Student: What is the target, and where does the binder sit? The two chains are these.

Target: MKQLVIGLAAIGLMAGCASNAGTGASTGAPAAGTSALATLAPKSGSNVQGTIKLLQQGDSRVAMAVDIAGLPPNGMFGFHVHEKGDCSSPDGMSAGGHFNPTGQPHGDPRSGPHHAGDIPMLQSDASGKAVGSIVLNGVTLTPGATSLVGRAVIVHAGMDDYKTQPTGNSGGRVACGVIVAN

Starting binder: QRFHLTPYQLKQFQLVVKYAKEEGVKTEEDKKEVFKNLNTFFREELGEPLTEKELEEYFNKYIKQ

Predicted structure:
Amino acid sequence: MKQLVIGLAAIGLMAGCASNAGTGASTGAPAAGTSALATLAPKSGSNVQGTIKLLQQGDSRVAMAVDIAGLPPNGMFGFHVHEKGDCSSPDGMSAGGHFNPTGQPHGDPRSGPHHAGDIPMLQSDASGKAVGSIVLNGVTLTPGATSLVGRAVIVHAGMDDYKTQPTGNSGGRVACGVIVAN
Amino acid sequence: QRFHLTPYQLKQFQLVVKYAKEEGVKTEEDKKEVFKNLNTFFREELGEPLTEKELEEYFNKYIKQ
């Protein structure tokens, strides 16, 4: 016959007062505490400019807060991380092609195969602004093969069809910013 | 050929070729689309487009087979 033994746990109460002014209760569990910023400057004679704030939200998840202005109103625009963190050329071509360390085809980052640098298209409002948040999976701000740090974000003039290789037919480059770790 | 692709660039080139073969090339409009995509690759990765002669050569060698 097997007998069930119930262990009684004794509760020792130790009164220790460590008065730490707490940070806000809304802080998540940040992976490595990594954040980054891209400051986008106009390219190809456009007026497109703005900022992207990036925050690591787990081992391979990056949140992007986008605040871009100077776009044509009520439009959709290709939006990608490019391999080279070099926005020095006037047309943005110094940034090279899409960031694709995993060797996948260009696609829709929300469904199916895609470049690590593929991002859902920007949408502009009636005033030519694109403001919002996007979450990318399979990329990091921490060191590694899929790290976005030191790459360039580019806004394209045309729509991304999420299919045509190598760029979704997105057209020329109208803004560029290097992703810099904070 | 005047380009030497790195292993990274070669992998990207192979994806452009694979896409063209999967879509198929039945018309002159299909061929023009392939030429555009080849030039997009070379401009973005290597800094310059192919000439028209080079486009024909690449198309015949890698896609038309």

Tutor: The target is a Cu-Zn superoxide dismutase from Betaproteobacteria. The 65-residue minibinder lays two helices against a site made mostly of loops, including target residues G97 to P105 and K163 to R173. Every structure and outcome here comes from computation, with no binding measured experimentally.

Student: The starting binder is our working design. What does the substitution G47F do?

Tutor: Binder G47 lies in a loop and makes no lasting target contact. The variant is a large predicted loss, with no reliable placement on the target. The loop may need glycine's flexibility or lack room for a ring.

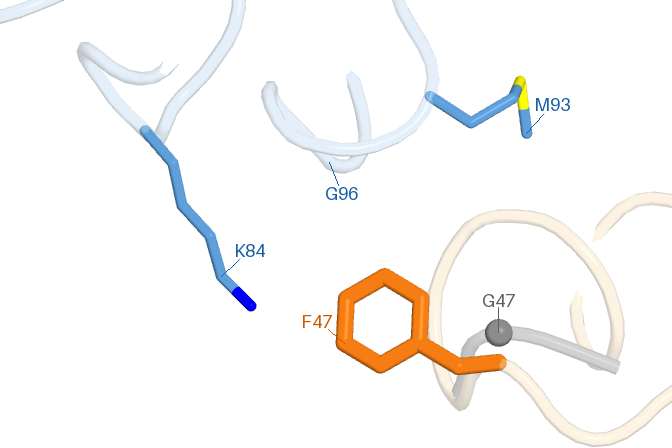
G47F, overlaid on the earlier pose near target K84, M93 and G96, with the old side chain gray, the new one orange and target residues blue. Only one of the repeated predictions is pictured each time, with dashes for its possible hydrogen bonds; the text goes by what most predictions agree on, which may be fewer bonds.

Student: What about K11Y, E23M and E44Q together?

Tutor: In helix 1, K11 rests on target G103 and E23 grazes K163. In helix 2, E44 lies against target G97 and forms a salt bridge with R173. Predicted binding is essentially unchanged. Y11 keeps G103 and hydrogen-bonds to its backbone, M23 has no steady contact, and Q44 keeps G97 without the salt bridge. The new bond might offset the lost one.

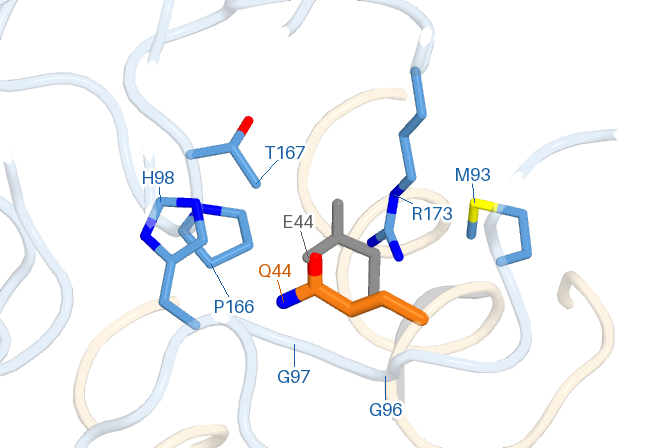
E44Q beside target G97, P166, T167 and R173.

Student: And E44M alone?

Tutor: It replaces the same glutamate that meets target G97 and R173. A large predicted loss follows, and the binder's position becomes uncertain. Glutamine can still hydrogen-bond where methionine hardly can, so polarity may matter here more than charge.

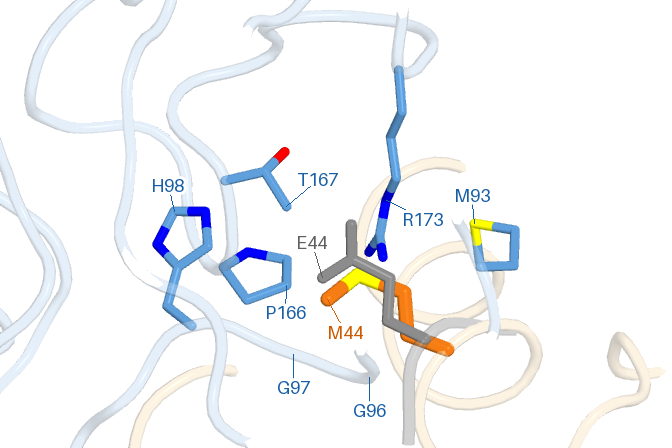
E44M beside target G97, P166, T167 and R173.

Student: How does N37Q fare?

Tutor: N37, in helix 2, only brushes target T164, Q165 and P166. Lengthening it brings a large predicted loss and no dependable pose. Those faint contacts don't explain it, though space may be tight.

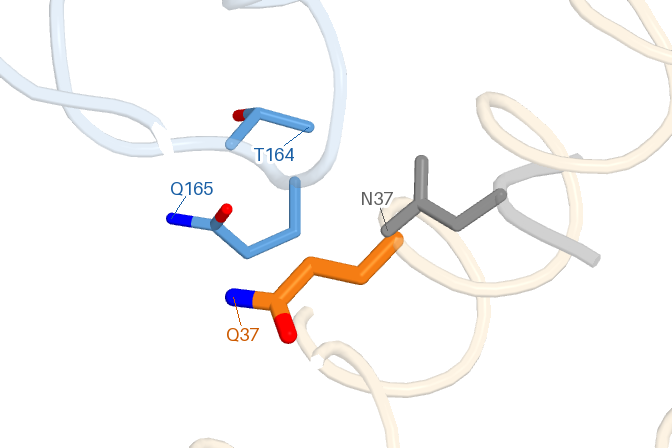
N37Q next to target T164 and Q165.

Student: Suppose we combine Y8R, L15R and F41V.

Tutor: In helix 1, Y8 lies against target E83 and N100 and hydrogen-bonds to the backbone of H98 and N100, while L15 rests on Q104 and P105. F41, in helix 2, skims target P166. The predicted loss is large, with no convincing complex. Shrinking or charging these bulky side chains could spoil packing, but no single substitution can be blamed.

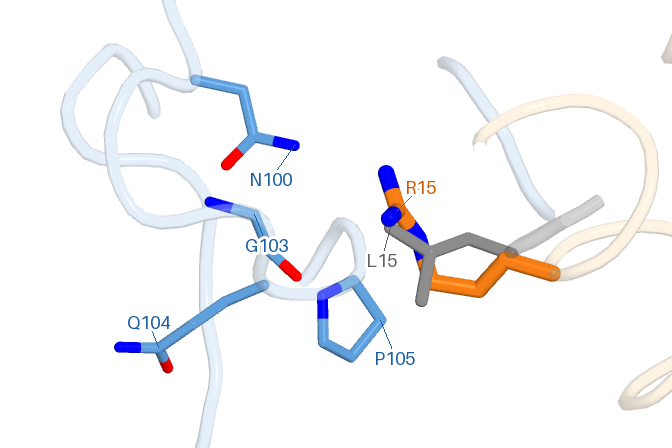
L15R overlaid on the earlier pose, by target N100, G103, Q104 and P105.

Student: What happens with Q12S?

Tutor: Q12, in helix 1, touches target N100 and hydrogen-bonds to it. Serine gives a large predicted loss and leaves the pose unresolved. It may be too short to cover that part of the loop.

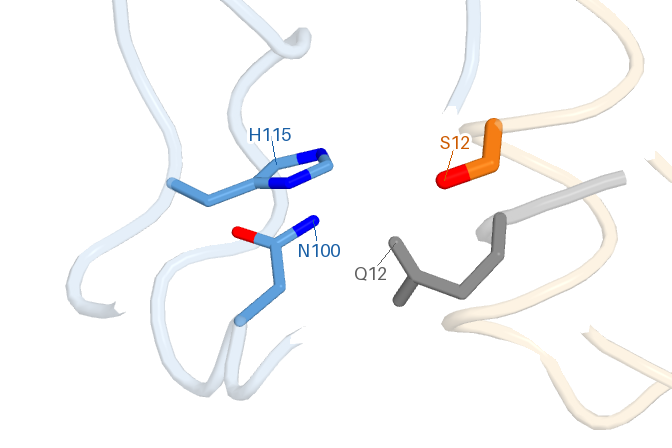
Q12S near target N100 and H115.

Student: What if E44D keeps the negative charge?

Tutor: The glutamate reaches target G97 and R173. Shortening it produces a large predicted loss, without a trustworthy pose. In this version of the binder, aspartate may not reach the same partners.

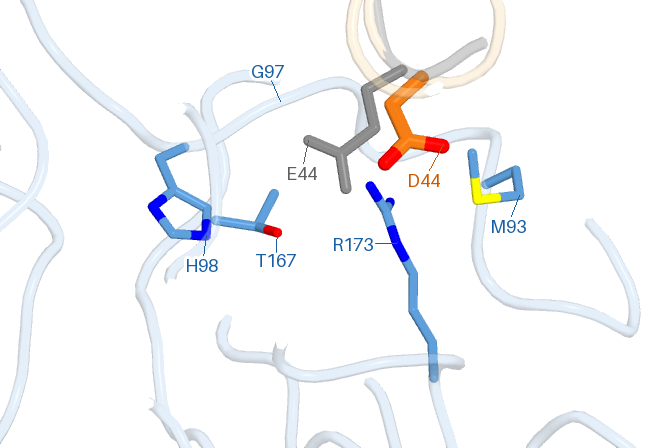
E44D overlaid on the earlier pose, near target G97, T167 and R173.

Student: How about Q12F, F41V and E44Q?

Tutor: Q12 bonds to target N100, F41 brushes P166, and E44 pairs with R173. Together they make a large predicted loss, and the binder finds no clear position. E44Q is tolerated in the earlier combination, which casts suspicion on the other two without separating them.

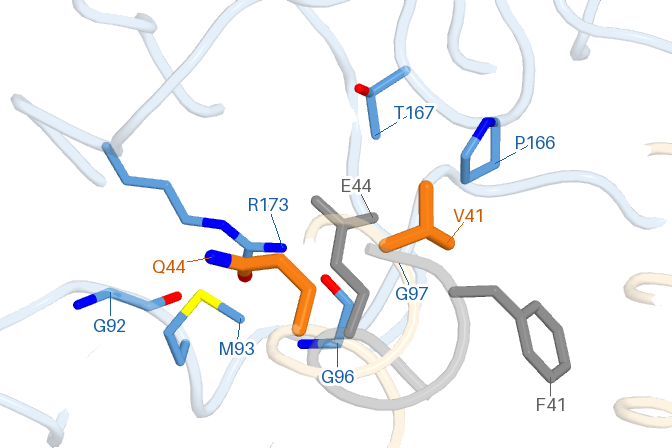
E44Q and F41V overlaid on the earlier pose, near target G97, P166 and R173.

Student: What does Y19A do?

Tutor: Y19, in helix 1, lies across target K163, T164 and Q165. The result is a large predicted loss with an uncertain pose. A methyl group presumably cannot replace the ring's broad contact with that loop.

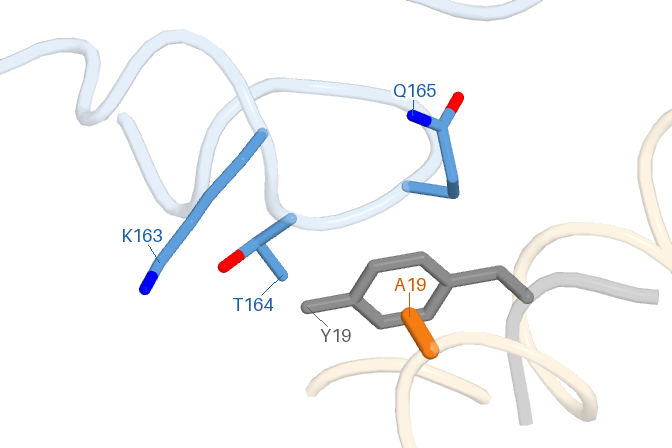
Y19A facing target K163, T164 and Q165.

Student: And E45F?

Tutor: E45, in helix 2, sits close to target E83, so two negative charges are neighbours. Phenylalanine brings a large predicted loss, and no reliable complex emerges. Any relief from repulsion may be outweighed by a bulky, nonpolar ring in polar surroundings.

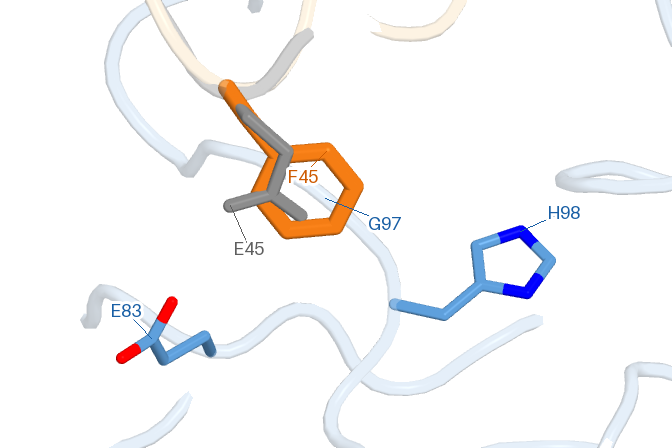
E45F overlaid on the earlier pose, by target E83, G97 and H98.

Student: What about F41M?

Tutor: F41 makes only glancing contact with target P166. This variant shows a large predicted loss and no settled pose. The interface offers little explanation, but the ring might brace the binder's own helices.

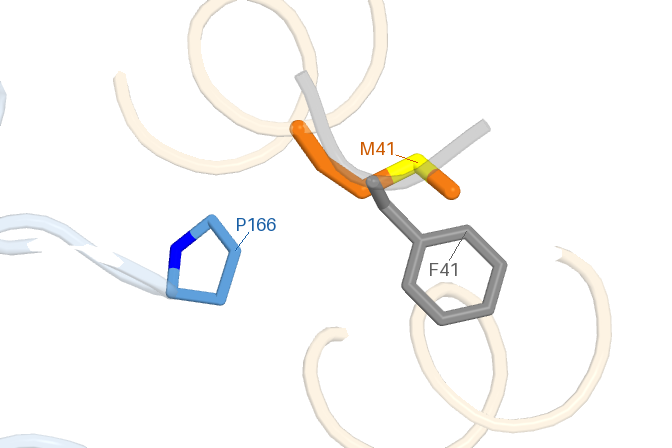
F41M near target P166.

Student: How does T40Q do?

Tutor: T40, in helix 2, sits against target P166. The predictions show a large loss, with the placement in doubt. Compact threonine probably fits the proline ring better than a long amide does.

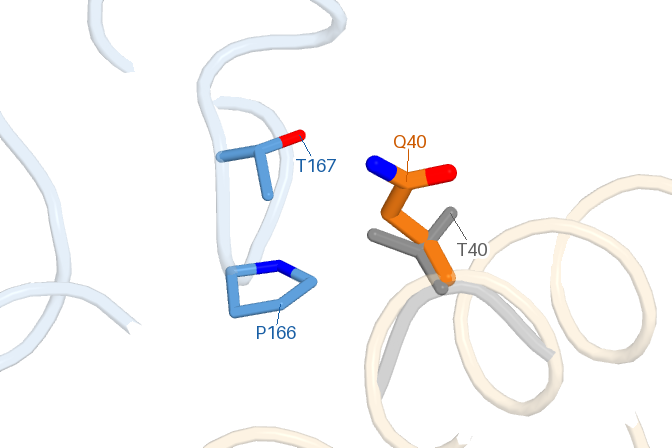
T40Q beside target P166 and T167.

Student: And R43T?

Tutor: R43, in helix 2, just grazes target M93. Here there is a predicted loss, though a less severe one. T43 and binder E44 both settle against M93, so the added contact doesn't account for the result. Threonine's weaker preference for helices may contribute.

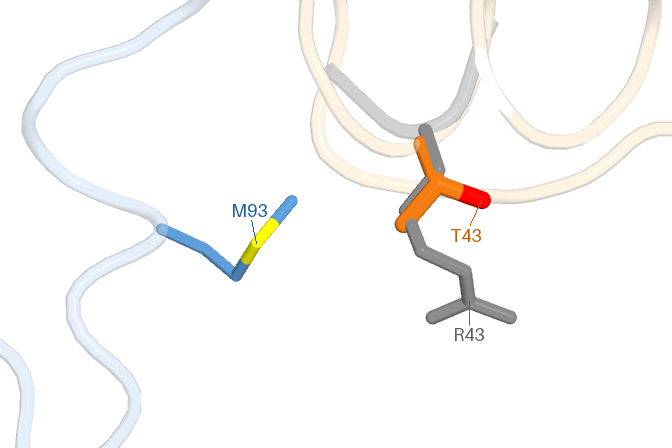
R43T next to target M93.

Student: What comes of E33S?

Tutor: E33, in helix 2, lightly touches target T164 and N169. The substitution causes a large predicted loss and leaves no credible pose. Such light contacts explain little, although serine has less reach and may weaken the helix.

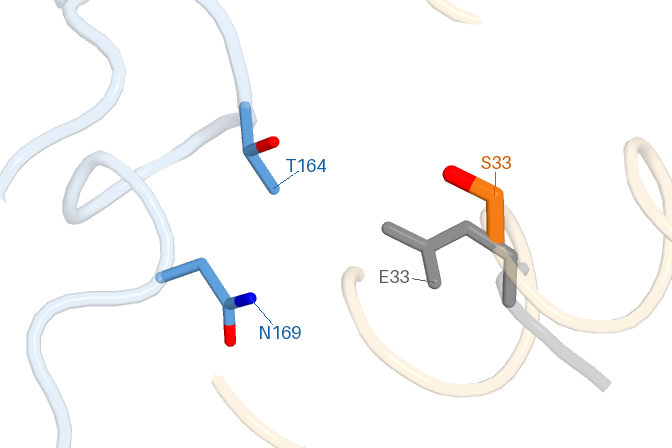
E33S near target T164 and N169.

Student: What about L15I?

Tutor: L15 rests on target Q104 and P105. Isoleucine gives a predicted gain, and this variant becomes the working design. I15 keeps both contacts and adds Q165, so its branched shape seems to bridge the two target loops. Binder Y19 shifts from K163 and T164 toward P105, and E44 no longer packs against G97.

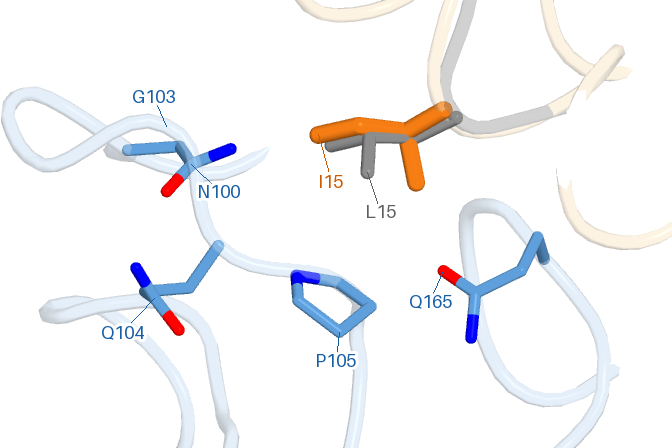
L15I among target N100, G103, Q104, P105 and Q165.

Student: With I15 in place, what does G47F do?

Tutor: G47 still has no steady partner on the target. Again the predicted loss is large and the pose unreliable. That fits a constraint in the binder's loop that I15 does not alter.

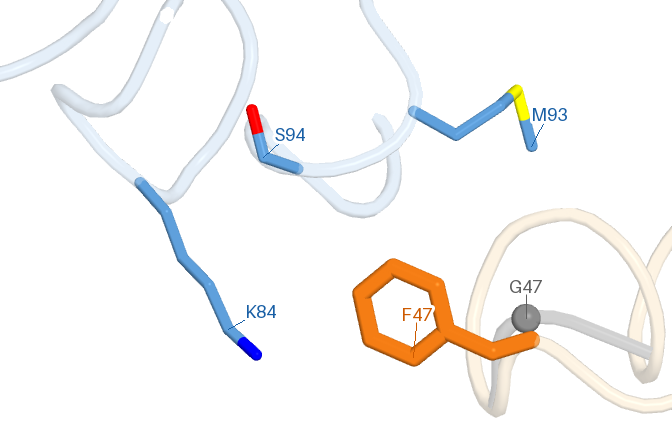
G47F overlaid on the earlier pose, near target K84, M93 and S94.

Student: And E44D with I15 in place?

Tutor: E44 now has a backbone-to-backbone hydrogen bond with target G97, contact with T167 and the salt bridge to R173. This time there is a predicted gain, so D44 joins I15 in the working design. D44 touches and hydrogen-bonds to T167, though the G97 and R173 links drop out, and binder N37 settles against Q165. Since the same substitution is a large predicted loss alongside L15, I15 probably shifts the fit enough to suit a shorter acid.

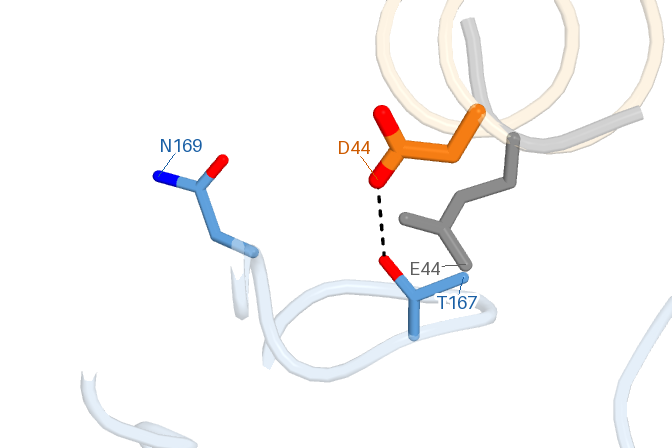
E44D near target T167 and N169, with the old binder overlaid on the new pose.

Student: What about Y8K, Q12M and A20H together?

Tutor: All are in helix 1. Y8 touches target E83 and bonds to the backbone of H98 and N100, Q12 bonds to N100, and A20 has no steady contact. The combination yields a predicted gain and is carried forward. K8 keeps the backbone bond to N100, M12 only skims N100 and G103, and H20 hydrogen-bonds to the backbone of Q165. Binder K11 gains a bond to the backbone of T102, while Y19 leaves P105 and returns to K163 and T164. The new backbone bonds may help, but no substitution is isolated. Evidently Q12's own bond is dispensable here.

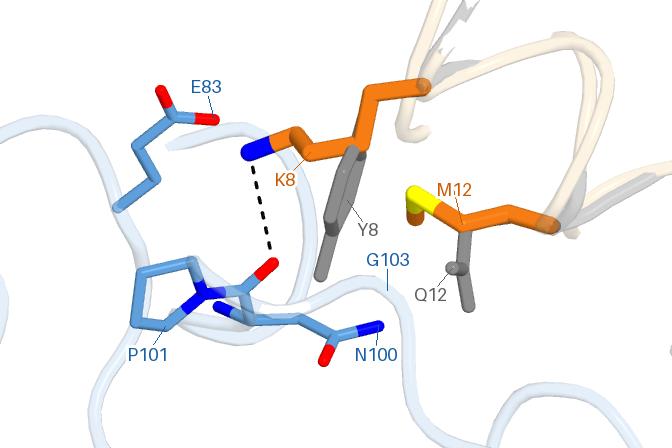
Y8K and Q12M near target E83, N100, P101 and G103, with the old binder overlaid on the new pose.

Student: Which design is best overall?

Tutor: The one carrying Y8K, Q12M, L15I, A20H and E44D. It is a large predicted gain over the start, and its interface is modelled with confidence.

Final binder: QRFHLTPKQLKMFQIVVKYHKEEGVKTEEDKKEVFKNLNTFFRDELGEPLTEKELEEYFNKYIKQ

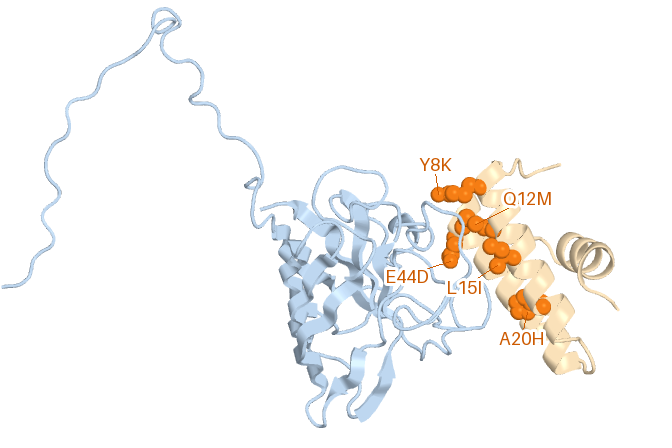
The whole final complex, with the target pale blue, the binder pale orange and side chains that differ from the start as orange spheres.

Student: So what does this target want from a binder?

Tutor: The predictions favor hydrogen bonds to its loop backbone, with snug packing between them. In helix 1, K8, K11 and H20 bond to the backbone of target N100, T102 and Q165 respectively. Branched, nonpolar I15 spans target P105 and Q165, V16 covers Q165 and P166, and aromatic Y19 lies along K163 to Q165.

In helix 2, they favor compact side chains at N37 and T40 against target P166, with E33 and N37 bonding to N169 and R43 resting on M93. Position 44 suits a polar residue, preferably aspartate once I15 is present. In the final model, D44 meets target G97 and forms a salt bridge with R173.

The predictions argue against small replacements at binder positions 12, 19 and 33, glutamine at 37 or 40, threonine at 43, methionine at 41 or 44, and phenylalanine at 45 or 47. Residues with little target contact can still matter, and a substitution's value can depend on the rest of the binder.